# Design review: a minibinder against a Mov34/MPN/PAD-1 family protein

The binder covered a patch of two helical segments, a short stretch of strand and neighbouring loops on a Mov34/MPN/PAD-1 family protein from the Pseudomonas fluorescens group. This surface offered aromatic and aliphatic side chains for packing, along with charged groups for salt bridges.

Target sequence: MKTKDRYFQFPDTTALLVIKSNVLEHLYKHAQMKSSDHESGGQIFSRNISDSIVVVNEITGPYSSDQRNRTYWKPNKKQLVRDRQTMFSNGLYVVGLWHTHPEAKPHPSFTDRETCESHLKLLDKAYTGFLMLTLGNGGTPLNLSVFLSKRSHNAWQQLIEKLEP

Starting binder, 77 residues: MDKELLEELKKILDKYEGQPEKADEIRNEFIKAFAKYGYEKEVDLQQIFLVLFIKLAKGEVTFDEIEKIAEEIKEER

The two are predicted to dock like this:
């Protein structure tokens, strides 16, 4: 069966975030379905060069050089920078992070929020936010939590999934 | 960030005025300009200023505002 794009509505607006099917395929194959599966994570990218985040087009990670166990993912920082450089040269711009949780209905931890916020600090001069995707191991399709970190009021907001418009 | 770099980035954008299909060329020229001033590994800065200069072209920010942002980033380092 073919993976379909998924749509998430930004708070207080009718604007939608589209997560493309190739990105979702990558996420789903890393789901922590077994008790021995390690946490995975990486970065997500958009072809849009604007201060609005509307499409997630590409995804990277995890890497063998990352430090991982069932509940822990620490990316190799040099690899993160290399990916951003390669993607930027190809017209793909970092817009967030992704990682997996070993429970059916995922929710990002305070540590996940802090990590996302630290990336936003570098980008906050031009951007309104930075995304955190958290993939769970239950549901059909698998449950996906999408949060946006912002520098303004409402600094940590969940996007709500919508049926295809 | 050097005023000379910011002036060069503006000239690049002005060169492609009205040519949105030239986005790859604009980005590549930005990459070269940043490398010339020693910022080749600062990909987040390159992305930030590409967005800011696109906003400048749309009239959403002024060049003075971009200069202030560049100074804030310099102070944070």
């Amino acid at each position: 069966m073919k993976t379909k794009d998924r749509y998430f509505q930004f708070p207080d607006t009718t604007a939608l975030l589209v997560i493309k099917s190739n990105v979702l395929e990558h996420l789903y194959k890393h789901a922590q379905m077994k008790s021995s599966d390690h946490e995975s994570g990486g970065q997500i990218f958009s072809r849009n060069i604007s201060d609005s985040i509307v499409v997630v087009n590409e995804i990277t990670g995890p890497y063998s050089s990352d430090q991982r166990n069932r509940t822990y993912w620490k990316p190799n920082k040099k690899q993160l920078v290399r990916d951003r450089q390669t993607m930027f040269s190809n017209g793909l711009y970092v817009v967030g992070l992704w990682h997996t949780h070993p429970e059916a209905k995922p929710h990002p931890s305070f540590t996940d929020r802090e990590t996302c916020e630290s990336h936003l600090k570098l980008l906050d001069k031009a951007y309104t936010g930075f995304l955190m995707l958290t993939l769970g191991n239950g549901g059909t399709p698998l449950n996906l939590s999408v949060f946006l970190s912002k520098r303004s009021h409402n600094a940590w907001q969940q996007l709500i999934e919508k049926l295809e418009p | 960030m050097d005023k000379e770099l910011l002036e060069e980035l503006k000239k690049i954008l002005d060169k492609y005025e009205g040519q949105p299909e030239k986005a790859d060329e604009i980005r590549n020229e930005f990459i070269k300009a940043f490398a010339k001033y020693g910022y080749e590994k600062e990909v987040d800065l390159q992305q930030i200023f590409l967005v800011l200069f696109i906003k400048l072209a749309k009239g959403e920010v002024t060049f003075d505002e971009i200069e202030k942002i560049a100074e804030e980033i310099k102070e944070e380092r």

The binder's third helix made most of the contacts, lying across target I49, F88, Y93, L123, A126 and Y127. Its second helix also met target F88, and its fourth met target K125. All structures and binding outcomes here were predicted by computer, and none was measured. Each round was compared with the baseline, the best design up to that point.

## Round 1: R27Y

With R27Y in the binder's second helix, computed binding went down sharply. The arginine had hydrogen-bonded to the backbone of target F88 and rested against target F88, G91 and Y93. The variant could not be placed reliably, so its contacts were unknown. A rigid ring may have been a poor replacement for a long, flexible cation.

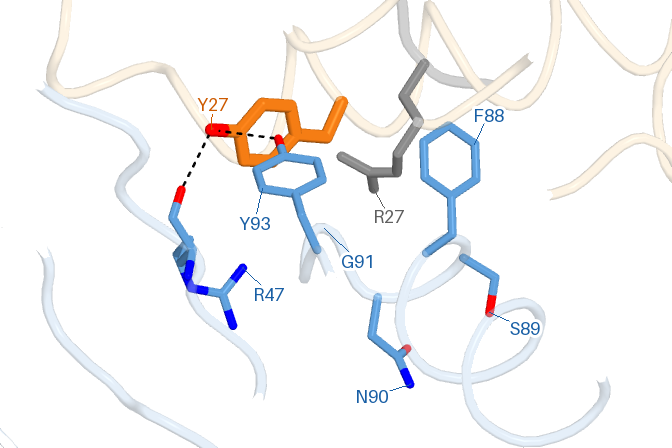
R27Y is shown with the old side chain in gray, the new one in orange, and target residues including F88, G91 and Y93 in blue. In every panel, a dashed line is a polar contact in that particular model; only those that persist from model to model count as bonds in the text.

## Round 2: V43P

V43P, early in the binder's third helix, improved the modelled interface and entered the baseline. Valine had touched target R84, Q85 and F88; proline kept the first two and reached V81 in place of F88. Proline is often tolerated in a helix's first turn, where it may have steadied the backbone while fitting against the target helix.

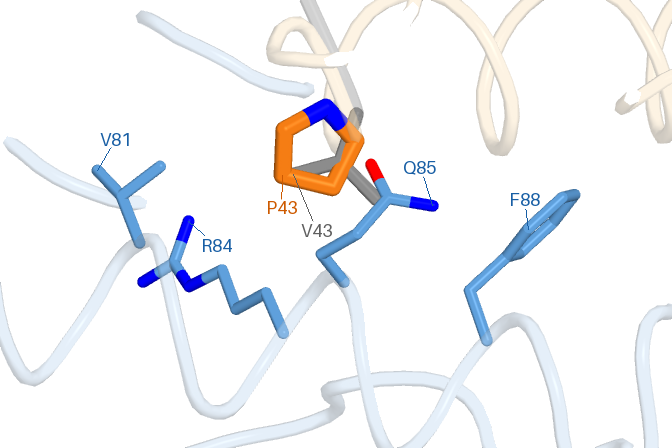
V43P is shown beside target V81, R84, Q85 and F88.

## Round 3: I48L

The third-helix substitution I48L sent computed binding far down and was dropped. Isoleucine had sat against target L123 and A126, whereas the leucine variant had no dependable docked arrangement. The two side chains are equal in size but branch differently, which suggested that shape mattered here.

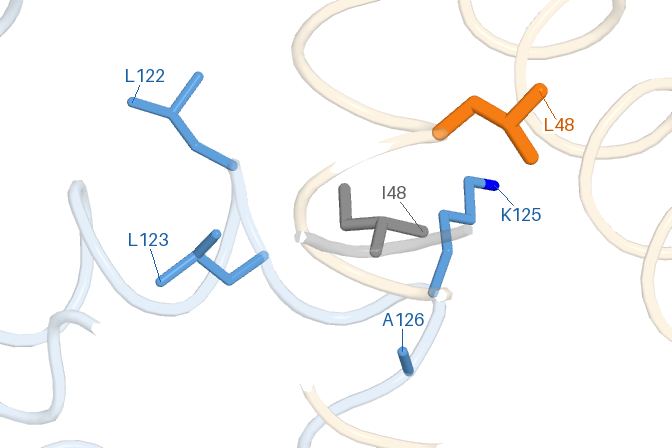
The I48L variant is laid onto the earlier design's pose, near target L122, L123, K125 and A126.

## Round 4: E40D

Computed binding went up with E40D, in the loop before the binder's third helix, and the substitution was carried forward. Glutamate had only grazed target Q85, while aspartate made a backbone hydrogen bond to it. Binder R27 also gained a hydrogen bond to target Y93, and binder V51 reached target D51. The shorter side chain may have let the loop settle differently and adjusted the binder's seating.

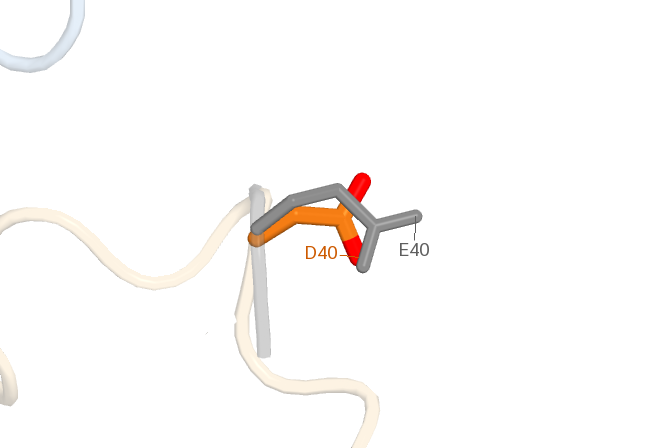
E40D is shown with no target residue near enough to be drawn.

## Round 5: R27H

The modelled interface deteriorated greatly with R27H, so arginine stayed. Histidine kept the same contacts with target F88, G91 and Y93, including both hydrogen bonds, leaving no local explanation. Elsewhere, binder F34 gained contact with target F88, but binder V51 and K55 parted from target D51, and binder I54 from target I49. The shorter residue may have kept its partners at the expense of more distant ones.

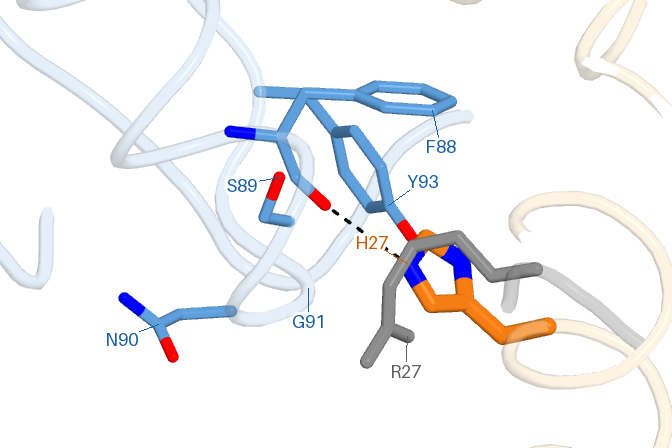
R27H is shown with target F88, S89, N90, G91 and Y93.

## Round 6: P43N

P43N brought a large drop in computed binding and was not kept. Proline had lain against target V81, R84 and Q85, and with asparagine the binder's placement became uncertain. A polar amide offers neither proline's nonpolar ring nor its backbone restraint, and either loss could have mattered.

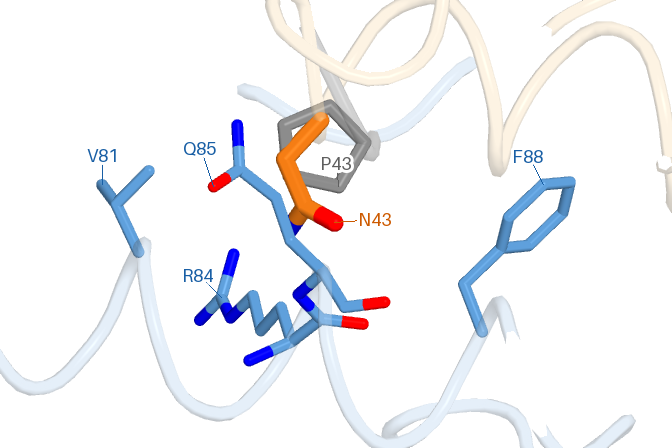
P43N is shown next to target V81, R84, Q85 and F88.

## Round 7: I54S

After I54S, farther along the binder's third helix, the modelled interface deteriorated severely, and the baseline stood. Isoleucine had touched target I49, but serine found no lasting partner. Binder R27 also lost its hydrogen bond and packing with target Y93, and binder V51 left target D51. Serine is small, polar and less suited to helices, so it may have weakened both the hydrophobic patch and the helix carrying it.

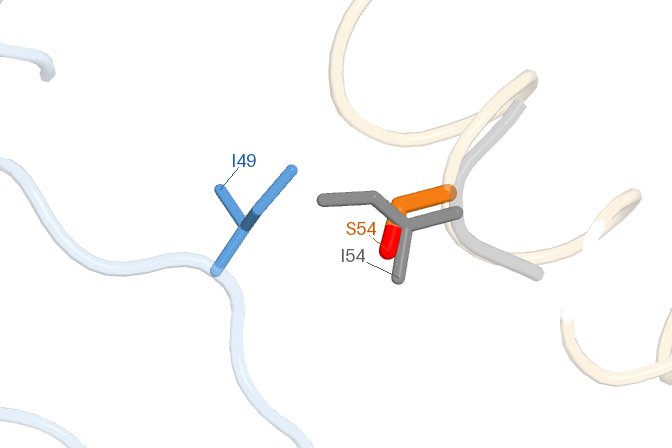
I54S is shown near target I49, with the old binder laid onto the new pose.

## Round 8: D44R

Computed binding fell steeply with D44R in the binder's third helix, and aspartate was retained. It had formed a salt bridge with target R84 and touched target L123. The variant gave no trustworthy complex, plausibly because a bulky positive side chain now faced the target's arginine.

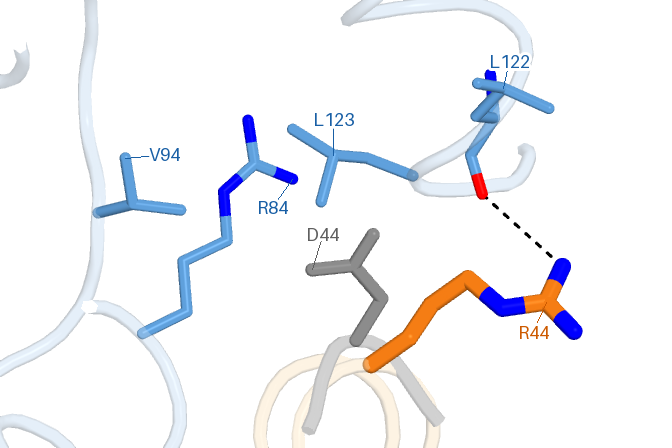
D44R is shown among target R84, V94, L122 and L123.

## Round 9: R27E

R27E made the modelled interface much worse and was set aside. Glutamate kept a hydrogen bond to target Y93 but lost all of arginine's packing, as well as the bond to the target F88 backbone. A carboxylate cannot donate a hydrogen bond to a backbone carbonyl, which probably contributed. Binder I31 and V51 also lost target S89 and D51, respectively. New hydrogen bonds from binder K41 to target Q85 and from binder K55 to target A126 did not compensate.

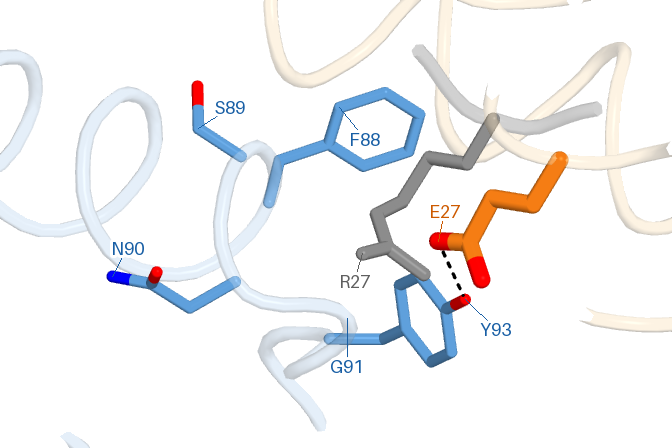
R27E is shown alongside target F88, S89, N90, G91 and Y93.

## Round 10: P43I and E72K

Together, P43I and E72K lowered computed binding by a large margin, and neither was kept. Isoleucine touched target R84, Q85 and F88, giving up proline's contact with V81. In the binder's fourth helix, lysine lost the salt bridge that E72 had made with target K125 and found no stable replacement. Either substitution could have been costly, and their effects were not separated.

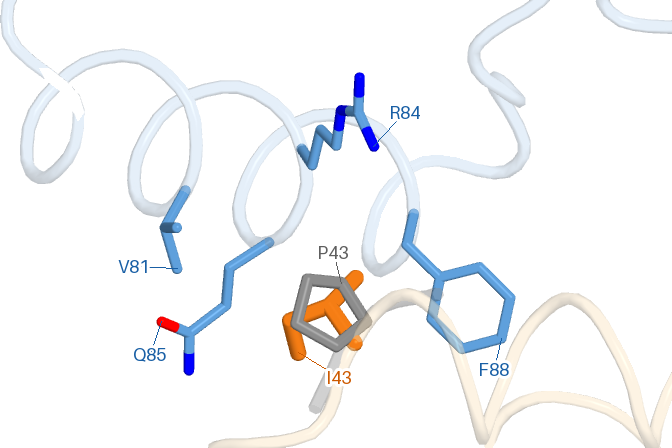
P43I is shown with target V81, R84, Q85 and F88.

## Round 11: P43M

A large deterioration of the modelled interface followed P43M, leaving the baseline unchanged. Methionine kept target R84 and Q85 but traded V81 for F88, and binder R27 lost its hydrogen bond to target Y93. A long, flexible side chain apparently suited this site poorly, despite being nonpolar.

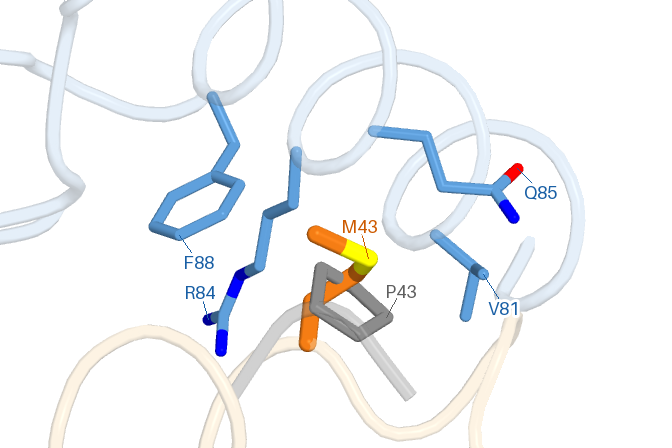
P43M is shown near target V81, R84, Q85 and F88.

## Round 12: P43V

Computed binding went down with the reversion P43V, though less than with methionine, and proline remained. Valine again touched target F88 in place of V81, while keeping R84 and Q85. Proline's advantage therefore held with binder D40 present. Since valine and methionine had the same partners, their difference may have come from size or flexibility.

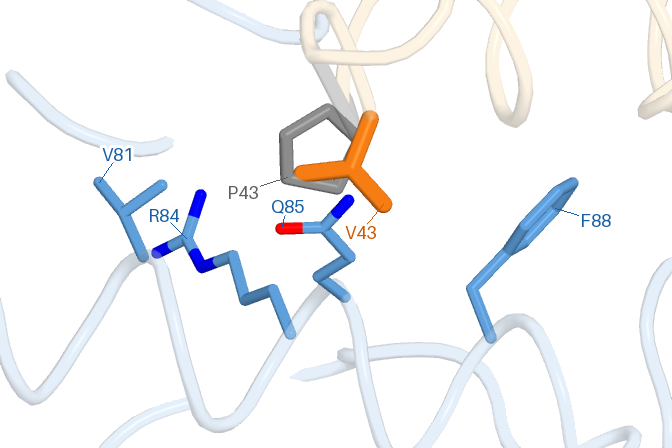
P43V is shown against target V81, R84, Q85 and F88.

## Round 13: L50M

With L50M, midway along the binder's third helix, the modelled interface deteriorated sharply, and leucine stayed. Leucine had spanned target I49, F88 and Y93, while methionine reached only the two aromatics. Binder R27 lost both its interactions with target Y93, and binder V51 exchanged target D51 for Y93. Binder K55 gained a hydrogen bond to the target A126 backbone. The flexible methionine may have supported this hydrophobic cluster less firmly.

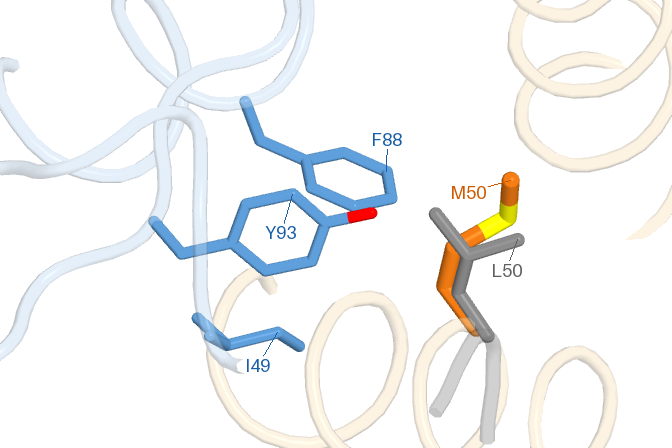
L50M is shown with target I49, F88 and Y93.

## Round 14: L50F

L50F left computed binding essentially unchanged and was not adopted. Like methionine, phenylalanine touched target F88 and Y93 without I49, so losing I49 could not alone explain the previous round. Binder V51 lost target I49 and D51, and binder R27 lost its packing against target Y93 but kept the hydrogen bond. Packing between aromatic rings may have offset these losses.

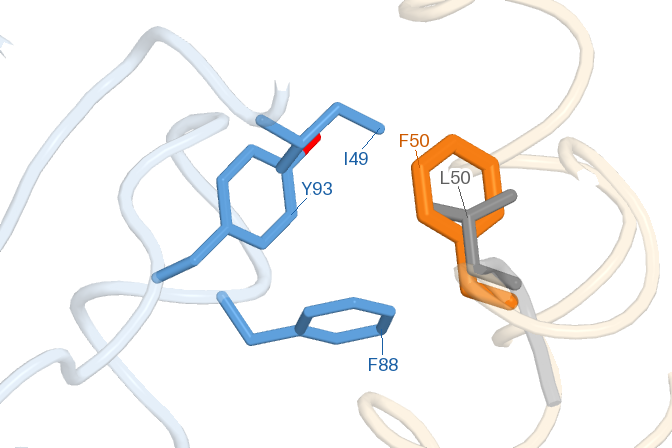
L50F is shown beside target I49, F88 and Y93.

## Round 15: E17P and A57L

The pairing of E17P, in a binder loop, with A57L, in the third helix, improved the modelled interface, and both entered the baseline. Neither position held a persistent target contact before or after, and binder I54 lost its contact with target I49, so the contacts did not explain the gain. Proline may have stiffened the loop, or leucine improved internal packing, but neither could be credited alone.

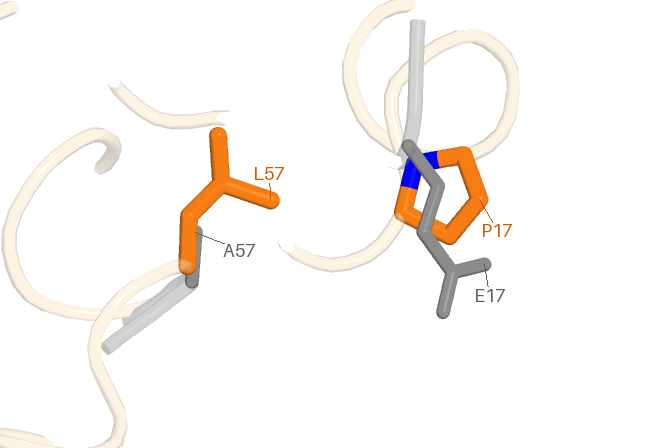
E17P and A57L are shown with no target residue close enough to be drawn.

## The final design and what the target wants

The best design came from round 15 and carried E17P, E40D, V43P and A57L. Its computed binding was far above that of the start, and its interface was predicted with confidence.

Final binder: MDKELLEELKKILDKYPGQPEKADEIRNEFIKAFAKYGYDKEPDLQQIFLVLFIKLLKGEVTFDEIEKIAEEIKEER

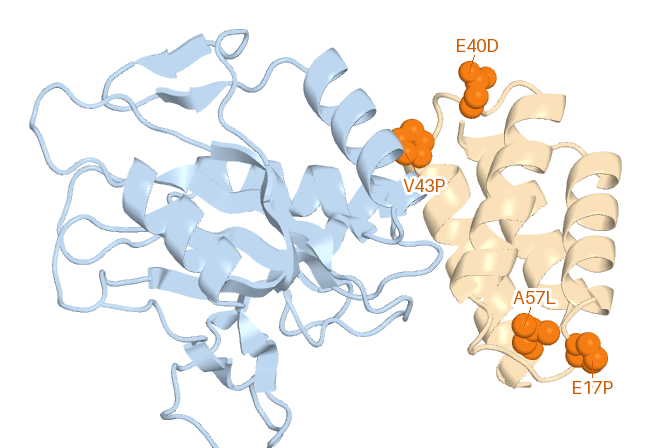
The whole final complex is shown with the target in pale blue, the binder in pale orange, and side chains that differ from the start as orange spheres.

The predictions favored a closely fitted third helix on the binder: proline at 43 against target V81, R84 and Q85, isoleucine at 48 against target L123 and A126, and leucine or phenylalanine at 50 over target F88 and Y93. Isoleucine was preferred to serine at binder position 54, although its direct target contact appeared dispensable. Around this core, they favored binder R27 beside target F88 and Y93, binder D44 opposite target R84, and aspartate at binder position 40, with the P17 and L57 pair away from the interface.

Other contacts were present in both the starting and final designs but were never tested singly. Binder Q47 hydrogen-bonded to target Y127 and the V94 backbone, binder K55 paired with target D51, and binder E72 and E76 paired with target K125.

The predictions disfavored charge reversal at binder positions 27 and 44, tyrosine or histidine at 27, and asparagine, methionine or, less strongly, valine at 43. Even the conservative I48L and L50M lowered computed binding greatly, suggesting that this surface wants side chains matched in shape as well as in hydrophobicity.